Side-chain swaps in an antibody Fv against a Micromonospora acyl carrier protein

Target, acyl carrier protein from Micromonospora: MNEIIADLMKVVTDITEGEVQPDPAQTGDDSIRNLGLNSLRMLNFLVTVEDMFGIEWEDDLPESVLGSFEQMARYITEQRDVQYA

Starting Fv, numbered sequentially along each chain: VH: EVQLQESGPSLVKPSQTLSLTCSVTGDGRGSQSVSWIRKFPGNKLEYMGYIFFRDMPVYHPSLKSRISITRDTSKNQYYLQLNSVTTEDTATYYCARKSREYWGQGTSVTVSS VL: DIVLTQSPATLSVTPGDSVSLSCRASQSVYYRLHWYQQKSHESPRLLIKYSEERLSGIPSRFSGSGSGTDFTLSINSVETEDFGMYFCQQRWVLPYTFGGGTKLEIK

Predicted complex (target, then binder):
């Protein structure tokens, strides 16, 4: 779980070429939303995360999951368990 | 088992629109994300783009002015349109699942007058 | 766009030889580098994902290594069914890109 959050934060730093560096202590609600990623950066982030973890986002994904490192990490964990079941 | 199959014309005239369909079977709850890749003569591969969740298309920048990737989730079909083709668009076209890397067999398309 | 440069363009070997195929990225792609094999008249087949993870059913003579910008696909004791094209692909940032390929051919 903490490893997934660390990977997610590294993706943000890398796709923004260091311009956005998430605070490791800020992982809860709105932690991703508060980063202020523009639409292109958010798209790149979500696509990269999908490929990194071998998951696929569902169309009805709650916005709260997209806005939180902790909720996103939970979703990724649950999706990988389902896909491997 | 997930299976993908491309279909469409094998010959298209310059300036026309190339339209291809990818039919996906064996994926009842799976991905809604399918990629289009093409292989040119000379073995060069190009990732053309894909349809992302919530119908968000993602295109290679060099193609974005003339490409359209769409889907019909009720039929589990994915569509590629490439407008204003030239002989440089002659290639084998593949569809593939993004996350599991299942590839279709490919369909050869020649652009010639 | 991230450019992937594969070298050599062609490797001519005798079955039983061991070989290494190189893929160099124009910027870091971390471990998000994948290797494909494509034999004549077939679709590409994913061999190695995430630089080092061999897919199920891929012979153990194939292995991958590297991270960042420098990656290697190694084939220990090449067999006759291994001849064909090998491509690297990065899936770190859009647009995803492929290398130009290495042709493995019989000497």
């Amino acid at each position: 779980m903490n490893e997934i959050i660390a990977d997610l934060m590294k993706v943000v730093t890398d796709i923004t070429e260091g311009e956005v560096q998430p605070d490791p202590a800020q992982t809860g609600d709105d932690s991703i939303r508060n980063l202020g990623l523009n639409s292109l950066r958010m798209l790149n982030f979500l696509v990269t995360v999908e490929d990194m973890f071998g998951i696929e986002w569902e169309d009805d994904l709650p916005e709260s999951v997209l806005g939180s490192f902790e909720q996103m990490a939970r979703y990724i964990t649950e999706q990988r368990d389902v896909q491997y079941a | 088992e997930v299976q993908l199959q491309e279909s469409g014309p094998s010959l298209v005239k310059p300036s026309q629109t190339l339209s291809l369909t990818c039919s996906v079977t064996g994926d009842g709850r799976g991905s809604q994300s399918v990629s289009w890749i093409r292989k040119f003569p000379g073995n060069k591969l190009e990732y053309m783009g894909y349809i992302f969740f919530r119908d968000m298309p993602v295109y290679h920048p060099s193609l974005k002015s003339r490409i359209s990737i769409t889907r019909d989730t009720s039929k589990n079909q994915y569509y590629l349109q490439l407008n204003s083709v030239t002989t440089e668009d002659t290639a084998t076209y593949y569809c593939a699942r993004k996350s599991r890397e299942y590839w279709g067999q490919g369909t050869s398309v020649t652009v010639s007058s | 766009d991230i450019v992937l440069t594969q070298s050599p363009a062609t490797l001519s070997v005798t079955p039983g030889d061991s070989v290494s195929l190189s893929c160099r990225a124009s910027q870091s792609v971390y471990y998000r580098l994948h290797w494909y094999q494509q034999k004549s008249h077939e679709s590409p087949r994913l061999l190695i994902k995430y630089s080092e993870e061999r897919l199920s059913g891929i012979p153990s003579r194939f292995s991958g290594s590297g991270s960042g910008t420098d990656f290697t696909l190694s084939i220990n004791s090449v067999e006759t069914e291994d001849f064909g094209m090998y491509f690297c692909q990065q899936r770190w940032v859009l647009p995803y890109t492929f290398g130009g390929g290495t042709k493995l051919e019989i000497k």

All structures and binding effects reported here were predicted by computation, not measured.

Trial 1. Light-chain Y30D and Y96F, placed in the starting design, left predicted binding about where it was. In CDR-L1, Y30 had lain against target K10 and D14, hydrogen-bonding to D14; the aspartate traded this for a salt bridge to K10. F96 covered target V47 as the tyrosine had. Neither swap was kept.

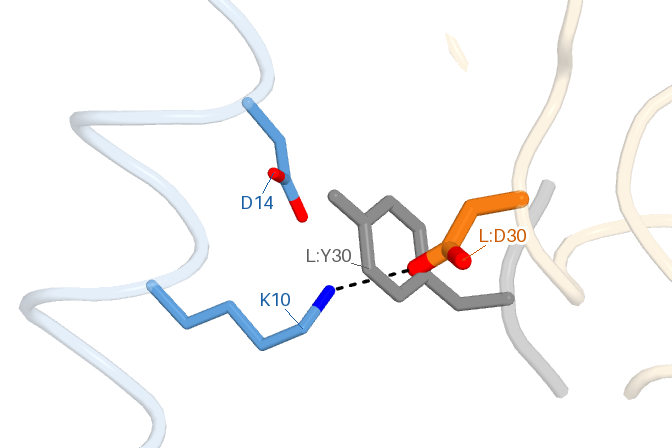
Light-chain Y30D near target K10 and D14, with the old side chain gray, the new one orange and target residues blue. These views use one predicted model apiece and draw its polar contacts as dashes; the discussion ignores those that don't recur across predictions.

Trial 2. Taken together, heavy-chain F52H with light-chain Y50I and L94M appeared to disfavor predicted binding. The variant could not be placed reliably. In CDR-H2, F52 had covered target L43, L46, V47, E50 and W57, a largely hydrophobic patch that probably suits histidine less. Isoleucine also lacked the hydroxyl with which light-chain Y50 reached the target D51 backbone.

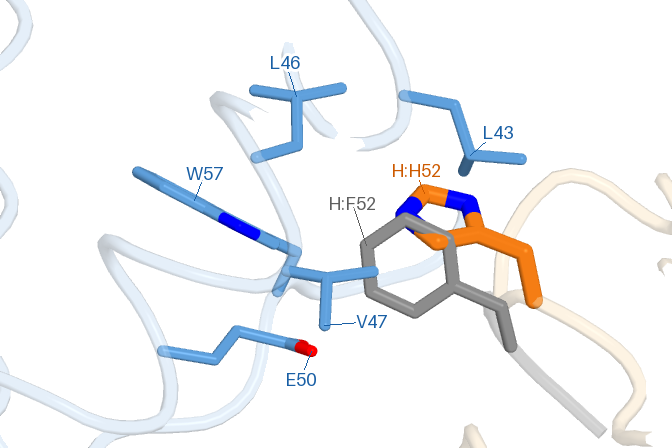
Heavy-chain F52H beside target L43, L46, V47, E50 and W57.

Trial 3. When heavy-chain R29K and V34L and light-chain V93Y went in, predicted affinity roughly held. Neither heavy-chain position engaged the target steadily before or after, and light-chain 93 lost only a faint touch on target I15. The starting design stayed.

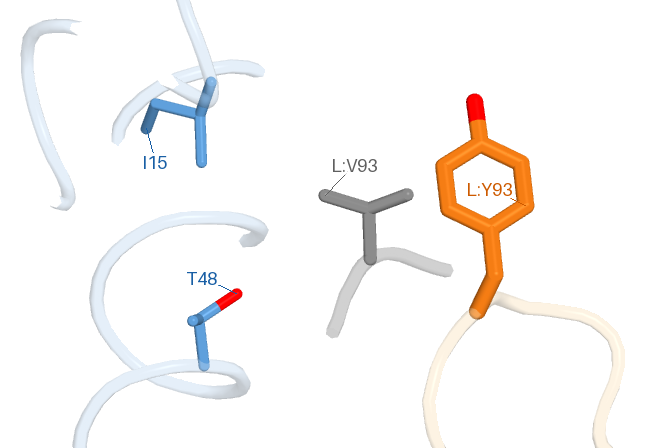
Light-chain V93Y near target I15 and T48.

Trial 4. Heavy-chain F52H and S99R with light-chain Y50K, compared with the best design so far, were predicted to reduce affinity sharply. No dependable pose emerged. Heavy-chain F52 and light-chain Y50 had again been replaced together, so their effects could not be separated, and a bulky arginine stood where S99 had only grazed target I55 and E56.

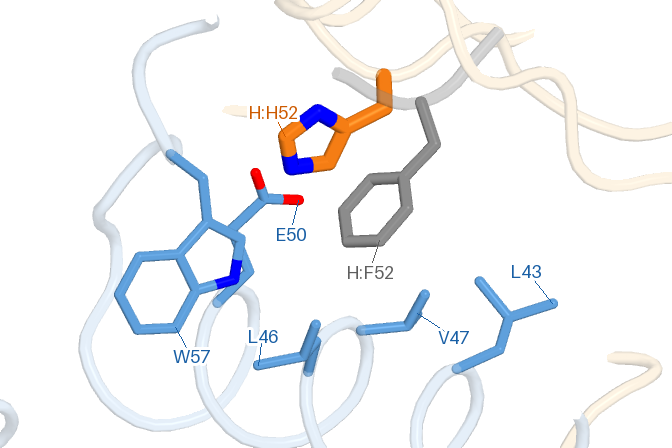
Heavy-chain F52H, laid onto the earlier design's pose, with target L43, L46, V47 and W57.

Trial 5. Heavy-chain Q32L and F53L with light-chain L94I shifted predicted binding very unfavorably. The new contacts were uncertain. Heavy-chain F53 had rested on target L46 and W57, and light-chain L94 on V47. Losing the ring or moving the branch point may have spoiled the fit, while leucine at heavy-chain 32 offered nothing polar to target E56 and D59.

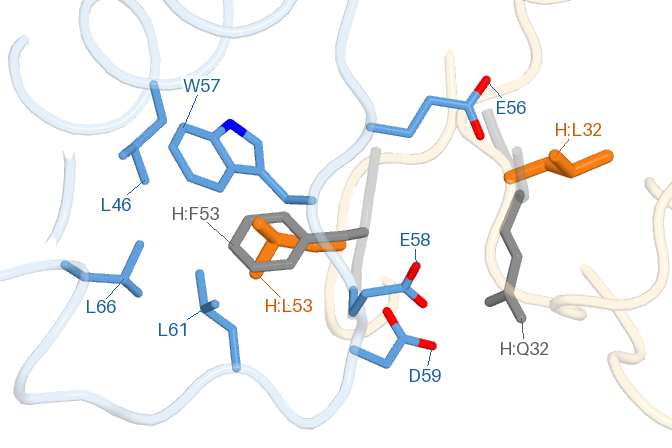
Heavy-chain F53L and Q32L near target L46, E56, W57 and D59.

Trial 6. As a set, heavy-chain P57V with light-chain R32Y and V93Y appeared to favor predicted binding. Light-chain R32 had leaned on target M52, whereas the tyrosine settled on T48. Heavy-chain V57 brushed target L43, heavy-chain F53 added contact with E58, and light-chain Y93 found no steady partner. These modest changes did not clearly explain the gain. All three swaps were carried forward.

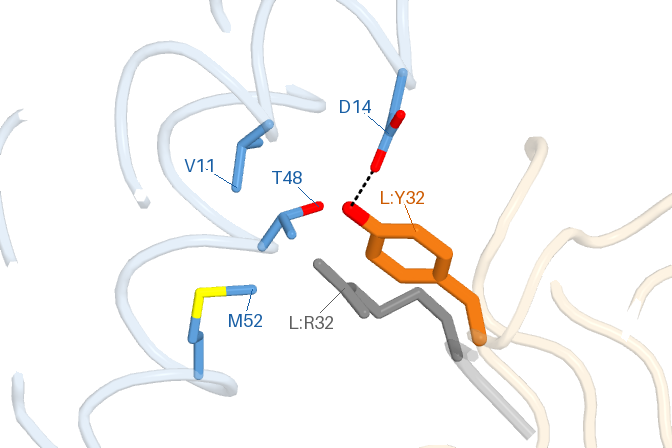
Light-chain R32Y, with the old binder laid onto the new pose, near target V11, D14, T48 and M52.

Trial 7. When heavy-chain R29E, Y50R and R54S and light-chain R91G went in, predicted affinity fell steeply. The complex could not be modelled with confidence. Heavy-chain R29 and R54 and light-chain R91 had formed salt bridges to target E58, E63 and D51, respectively. Removing all three and adding a glutamate plausibly suited this acidic surface poorly.

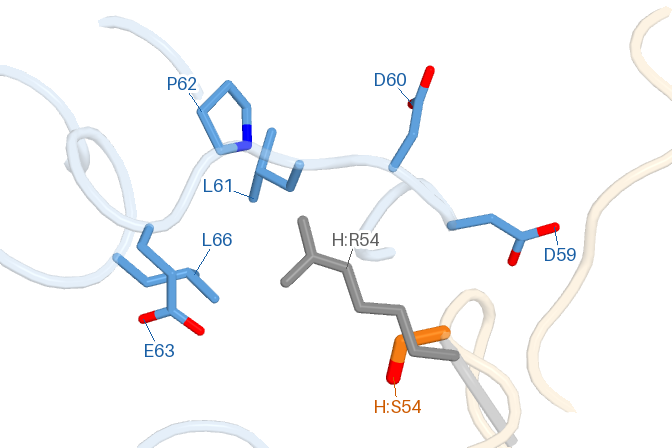
Heavy-chain R54S beside target D59, L61 and E63.

Trial 8. Heavy-chain S31G and light-chain W92L were predicted to enhance affinity greatly over the best design so far. In CDR-L3, leucine kept the tryptophan's contacts with target D14 and I15 and added a hydrogen bond from its backbone to N44. Light-chain Y50 gained a bond to target D51, and light-chain Y93 reached E17. The smaller side chain may have let the loop seat better, though S31G, still only skimming target E56, could have contributed. Both were kept.

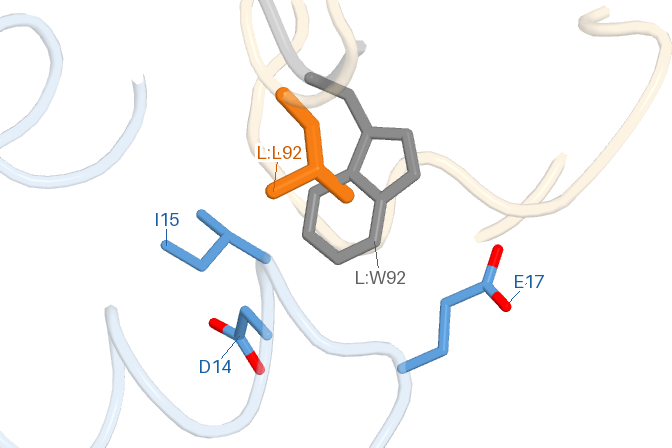
Light-chain W92L near target D14, I15 and E17.

Trial 9. Heavy-chain Y50R and F52Y with light-chain Y50Q, placed in the best design so far, shifted predicted binding unfavorably. The arginine formed salt bridges to target E50 and D51, but heavy-chain Y52 lost the phenylalanine's contacts with L46, E50 and W57. Light-chain Q50 gave up hydrogen bonds to target D51 and the M52 backbone. The new charge pairs apparently did not repay these losses.

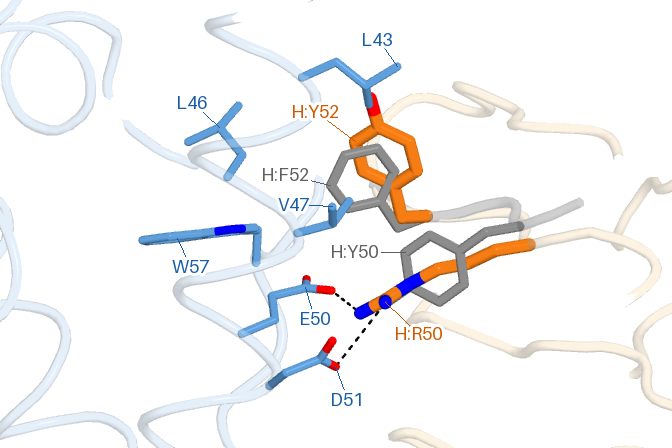
Heavy-chain F52Y and Y50R with target L43, V47, E50, D51 and W57.

Trial 10. Together, heavy-chain R29N and Q32K with light-chain Y31V appeared about neutral for predicted binding. Contacts from heavy-chain 29 to target V82 and Q83, heavy-chain 32 to E56 and E58, and light-chain 31 to K10 faded or vanished, suggesting that they had contributed little. The swaps were not kept.

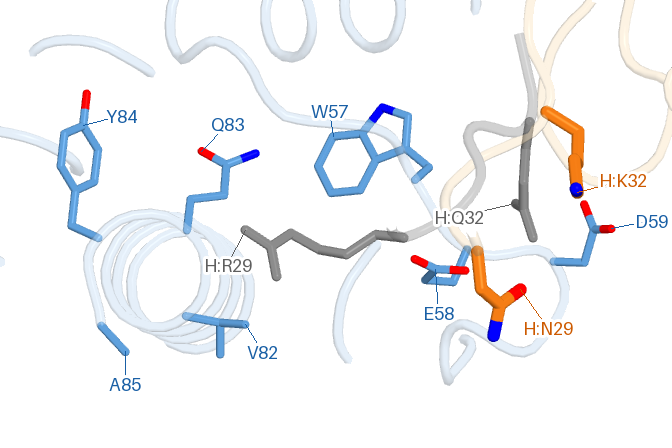
Heavy-chain Q32K and R29N near target E58, D59, V82 and Q83.

Trial 11. When heavy-chain Q32N, F53Y and S99N and light-chain Y31H went in, predicted affinity rose. Heavy-chain Y53 hydrogen-bonded to the target L61 and E63 backbones, which phenylalanine's ring could not do. The shorter heavy-chain N32 added bonds to target D59 and the W57 backbone, and heavy-chain N99 bonded to the D51 backbone. Light-chain H31 made only faint contact. The added polar pairing probably helped, and all four swaps were carried forward.

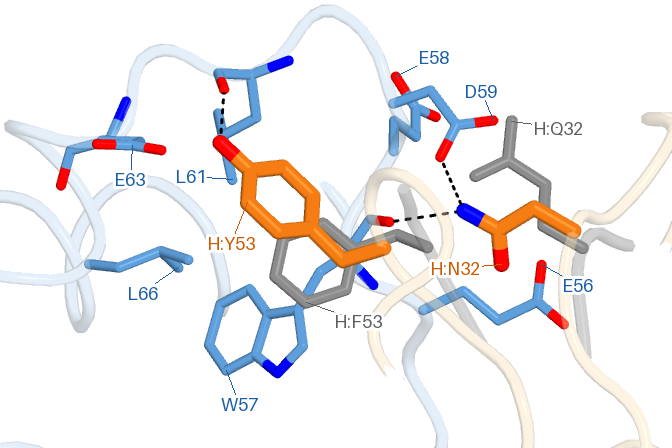
Heavy-chain F53Y and Q32N with target W57, D59, L61 and E63.

Trial 12. Heavy-chain Y53F with light-chain Y30L, R91E and L94M was predicted to reduce affinity greatly relative to the best design so far. Without its hydroxyl, heavy-chain 53 lost both bonds to the target backbone. Light-chain E91 replaced a salt bridge to target D51 with a likely repulsion, and light-chain M94 let go of L40 and N44. Light-chain L30 still touched target D14.

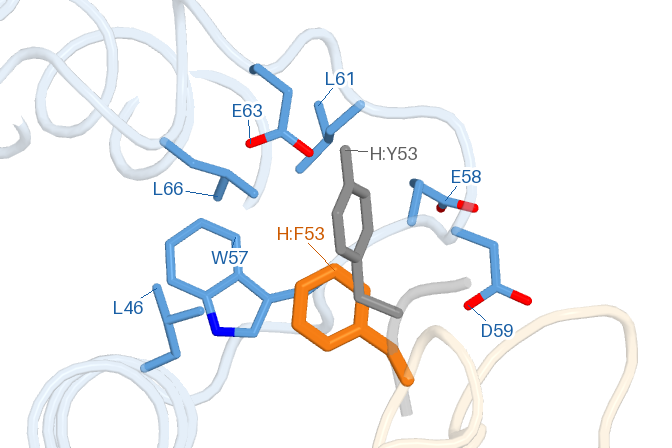
Heavy-chain Y53F beside target W57, L61, E63 and L66.

Trial 13. Heavy-chain Y50I and F52Y with light-chain Y50M shifted predicted binding very unfavorably. Heavy-chain Y52 kept the hydrophobic patch this time and bonded to target E50. However, heavy-chain I50 lost target V47 and E50, touching L43 instead, and light-chain M50 lost its predecessor's bonds to D51 and M52. Replacing the two tyrosines at position 50 was the likelier cost.

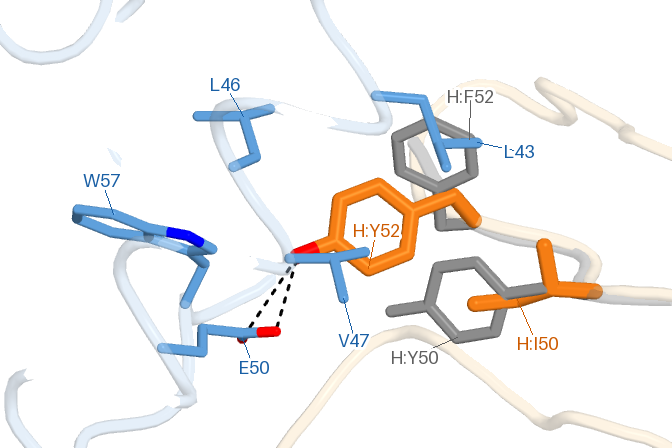
Heavy-chain F52Y and Y50I, with the old binder laid onto the new pose, near target L43, V47 and E50.

Trial 14. Taken together, heavy-chain R54M and V58D with light-chain H31S appeared to disfavor predicted binding. Methionine stayed against target D59 but lost arginine's bonds to the D59 and L61 backbones. Heavy-chain D58 set a charge against hydrophobic target L43, probably a poor match. Light-chain S31 lost only marginal contacts.

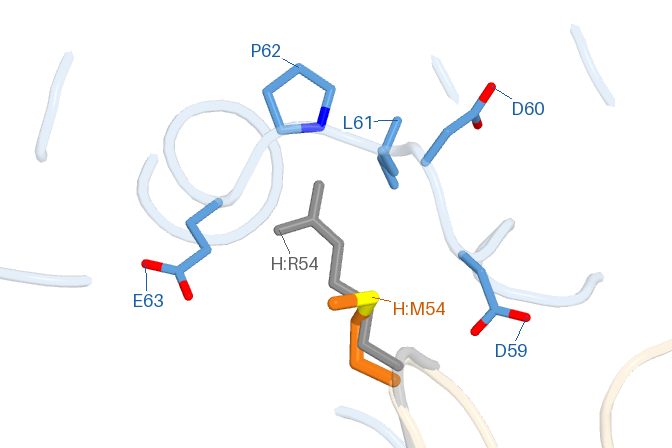
Heavy-chain R54M near target D59, L61 and E63.

Trial 15. When heavy-chain S33G and R54M and light-chain R91Y went in, predicted affinity fell. Heavy-chain G33 lost serine's hydrogen bond to target E56, and M54 retained only its own backbone's bond to target D59. Light-chain Y91 lay against target D51 and M52 but could not form arginine's salt bridge. The loss could not be assigned to one swap.

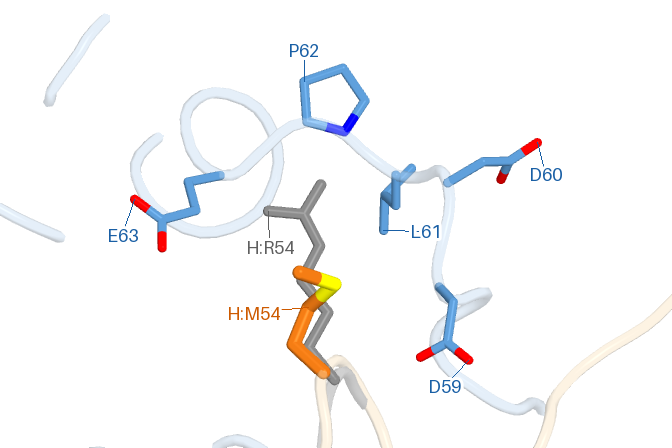
Heavy-chain R54M beside target D59, D60 and L61.

Trial 16. Heavy-chain N32A with light-chain Y30K, L92H and L94S, compared with the best design so far, was predicted to reduce affinity sharply. All four positions lost steady contact, and the pose shifted. Alanine could not reproduce the asparagine's side-chain hydrogen bonds, and polar replacements for the CDR-L3 leucines probably loosened the hold on target I15, L40 and N44.

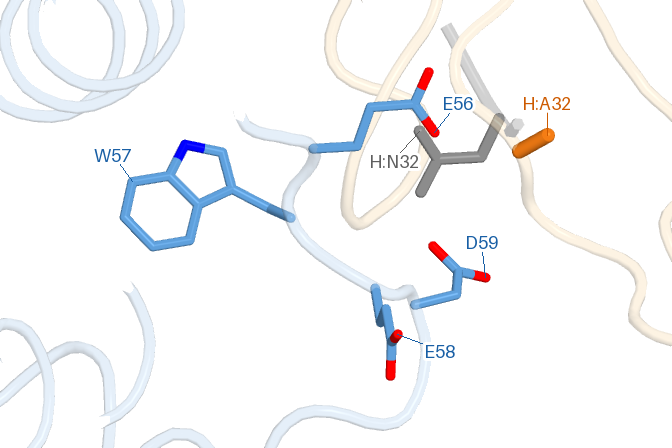
Heavy-chain N32A near target E56, W57 and D59.

Trial 17. Heavy-chain R29H and S33R with light-chain R91K and L92N shifted predicted binding very unfavorably. Heavy-chain R33 gained salt bridges to target E50 and D59, but neighboring N32 lost D59. Light-chain K91, despite its charge, only grazed target D51, and light-chain N92 lost D14 and I15. Heavy-chain 29 remained peripheral. Extra salt bridges again seemed unable to offset lost fit.

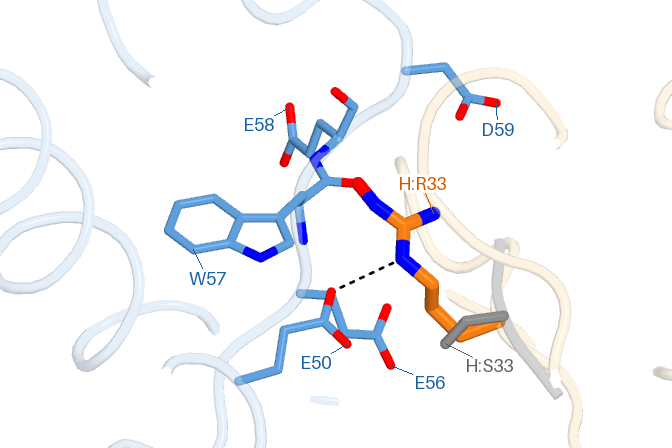
Heavy-chain S33R with target E50, E56, W57 and D59.

Trial 18. As a set, heavy-chain N32S and R54M with light-chain E52S and Y93H appeared about neutral for predicted binding. Heavy-chain S32 and M54 shed hydrogen bonds around target D59, while light-chain H93 bonded to target E17 and heavy-chain R97 paired with E56. Light-chain 52 stayed out of contact. Either the gains compensated, or heavy-chain N32 and R54 mattered less than their contacts implied. The swaps were not kept.

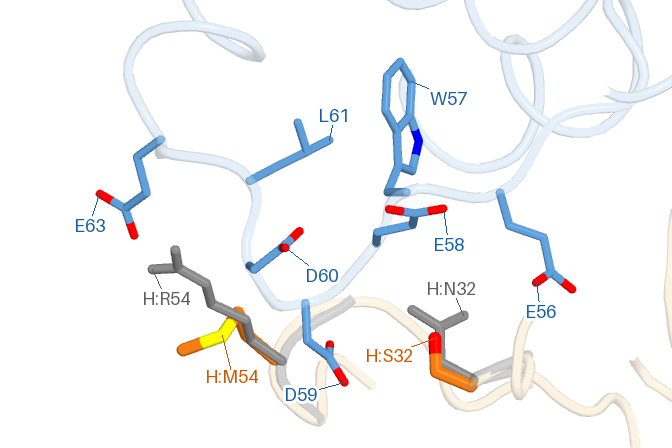
Heavy-chain R54M and N32S near target E56, W57, D59 and L61.

The best design overall came from trial 11 and was predicted to bind far better than the start, with a confidently modelled interface. It carried heavy-chain S31G, Q32N, F53Y, P57V and S99N, and light-chain Y31H, R32Y, W92L and V93Y.

Final sequence: VH: EVQLQESGPSLVKPSQTLSLTCSVTGDGRGGNSVSWIRKFPGNKLEYMGYIFYRDMVVYHPSLKSRISITRDTSKNQYYLQLNSVTTEDTATYYCARKNREYWGQGTSVTVSS VL: DIVLTQSPATLSVTPGDSVSLSCRASQSVYHYLHWYQQKSHESPRLLIKYSEERLSGIPSRFSGSGSGTDFTLSINSVETEDFGMYFCQQRLYLPYTFGGGTKLEIK

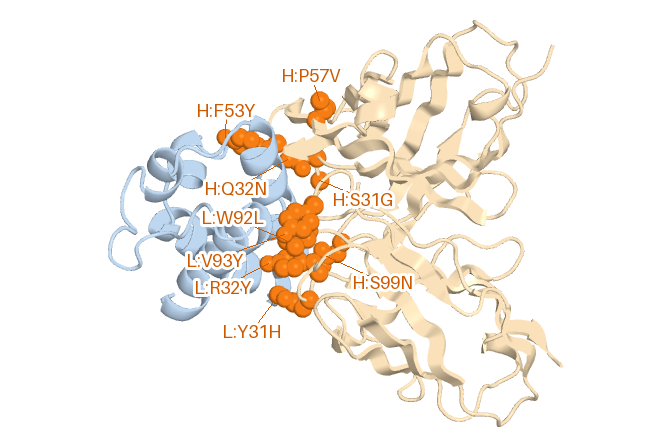
The whole final complex, with the target pale blue, the binder pale orange and side chains that differ from the start as orange spheres.

The predictions favored hydrophobic cover for target L43, L46, V47 and W57, centered on phenylalanine at heavy-chain 52, and leucines at light-chain 92 and 94 against target I15, L40 and N44. They favored tyrosines that both pack and hydrogen-bond: heavy-chain 50 at target V47 and E50, heavy-chain 53 along the L61 to E63 backbone, and light-chain 50 at D51 and M52. Among the target's acids, D51 appeared to suit arginine at light-chain 91, and E56 and D59 small polar residues at heavy-chain 32 and 33. Heavy-chain 29 and 54 and light-chain 31 and 93 could vary in some combinations.

The predictions argued against stripping those tyrosines, making the hydrophobic positions polar, placing acids opposite target D51 or L43, and adding salt bridges at the expense of packing. Because every swap came with others, these preferences remain inferences from combinations.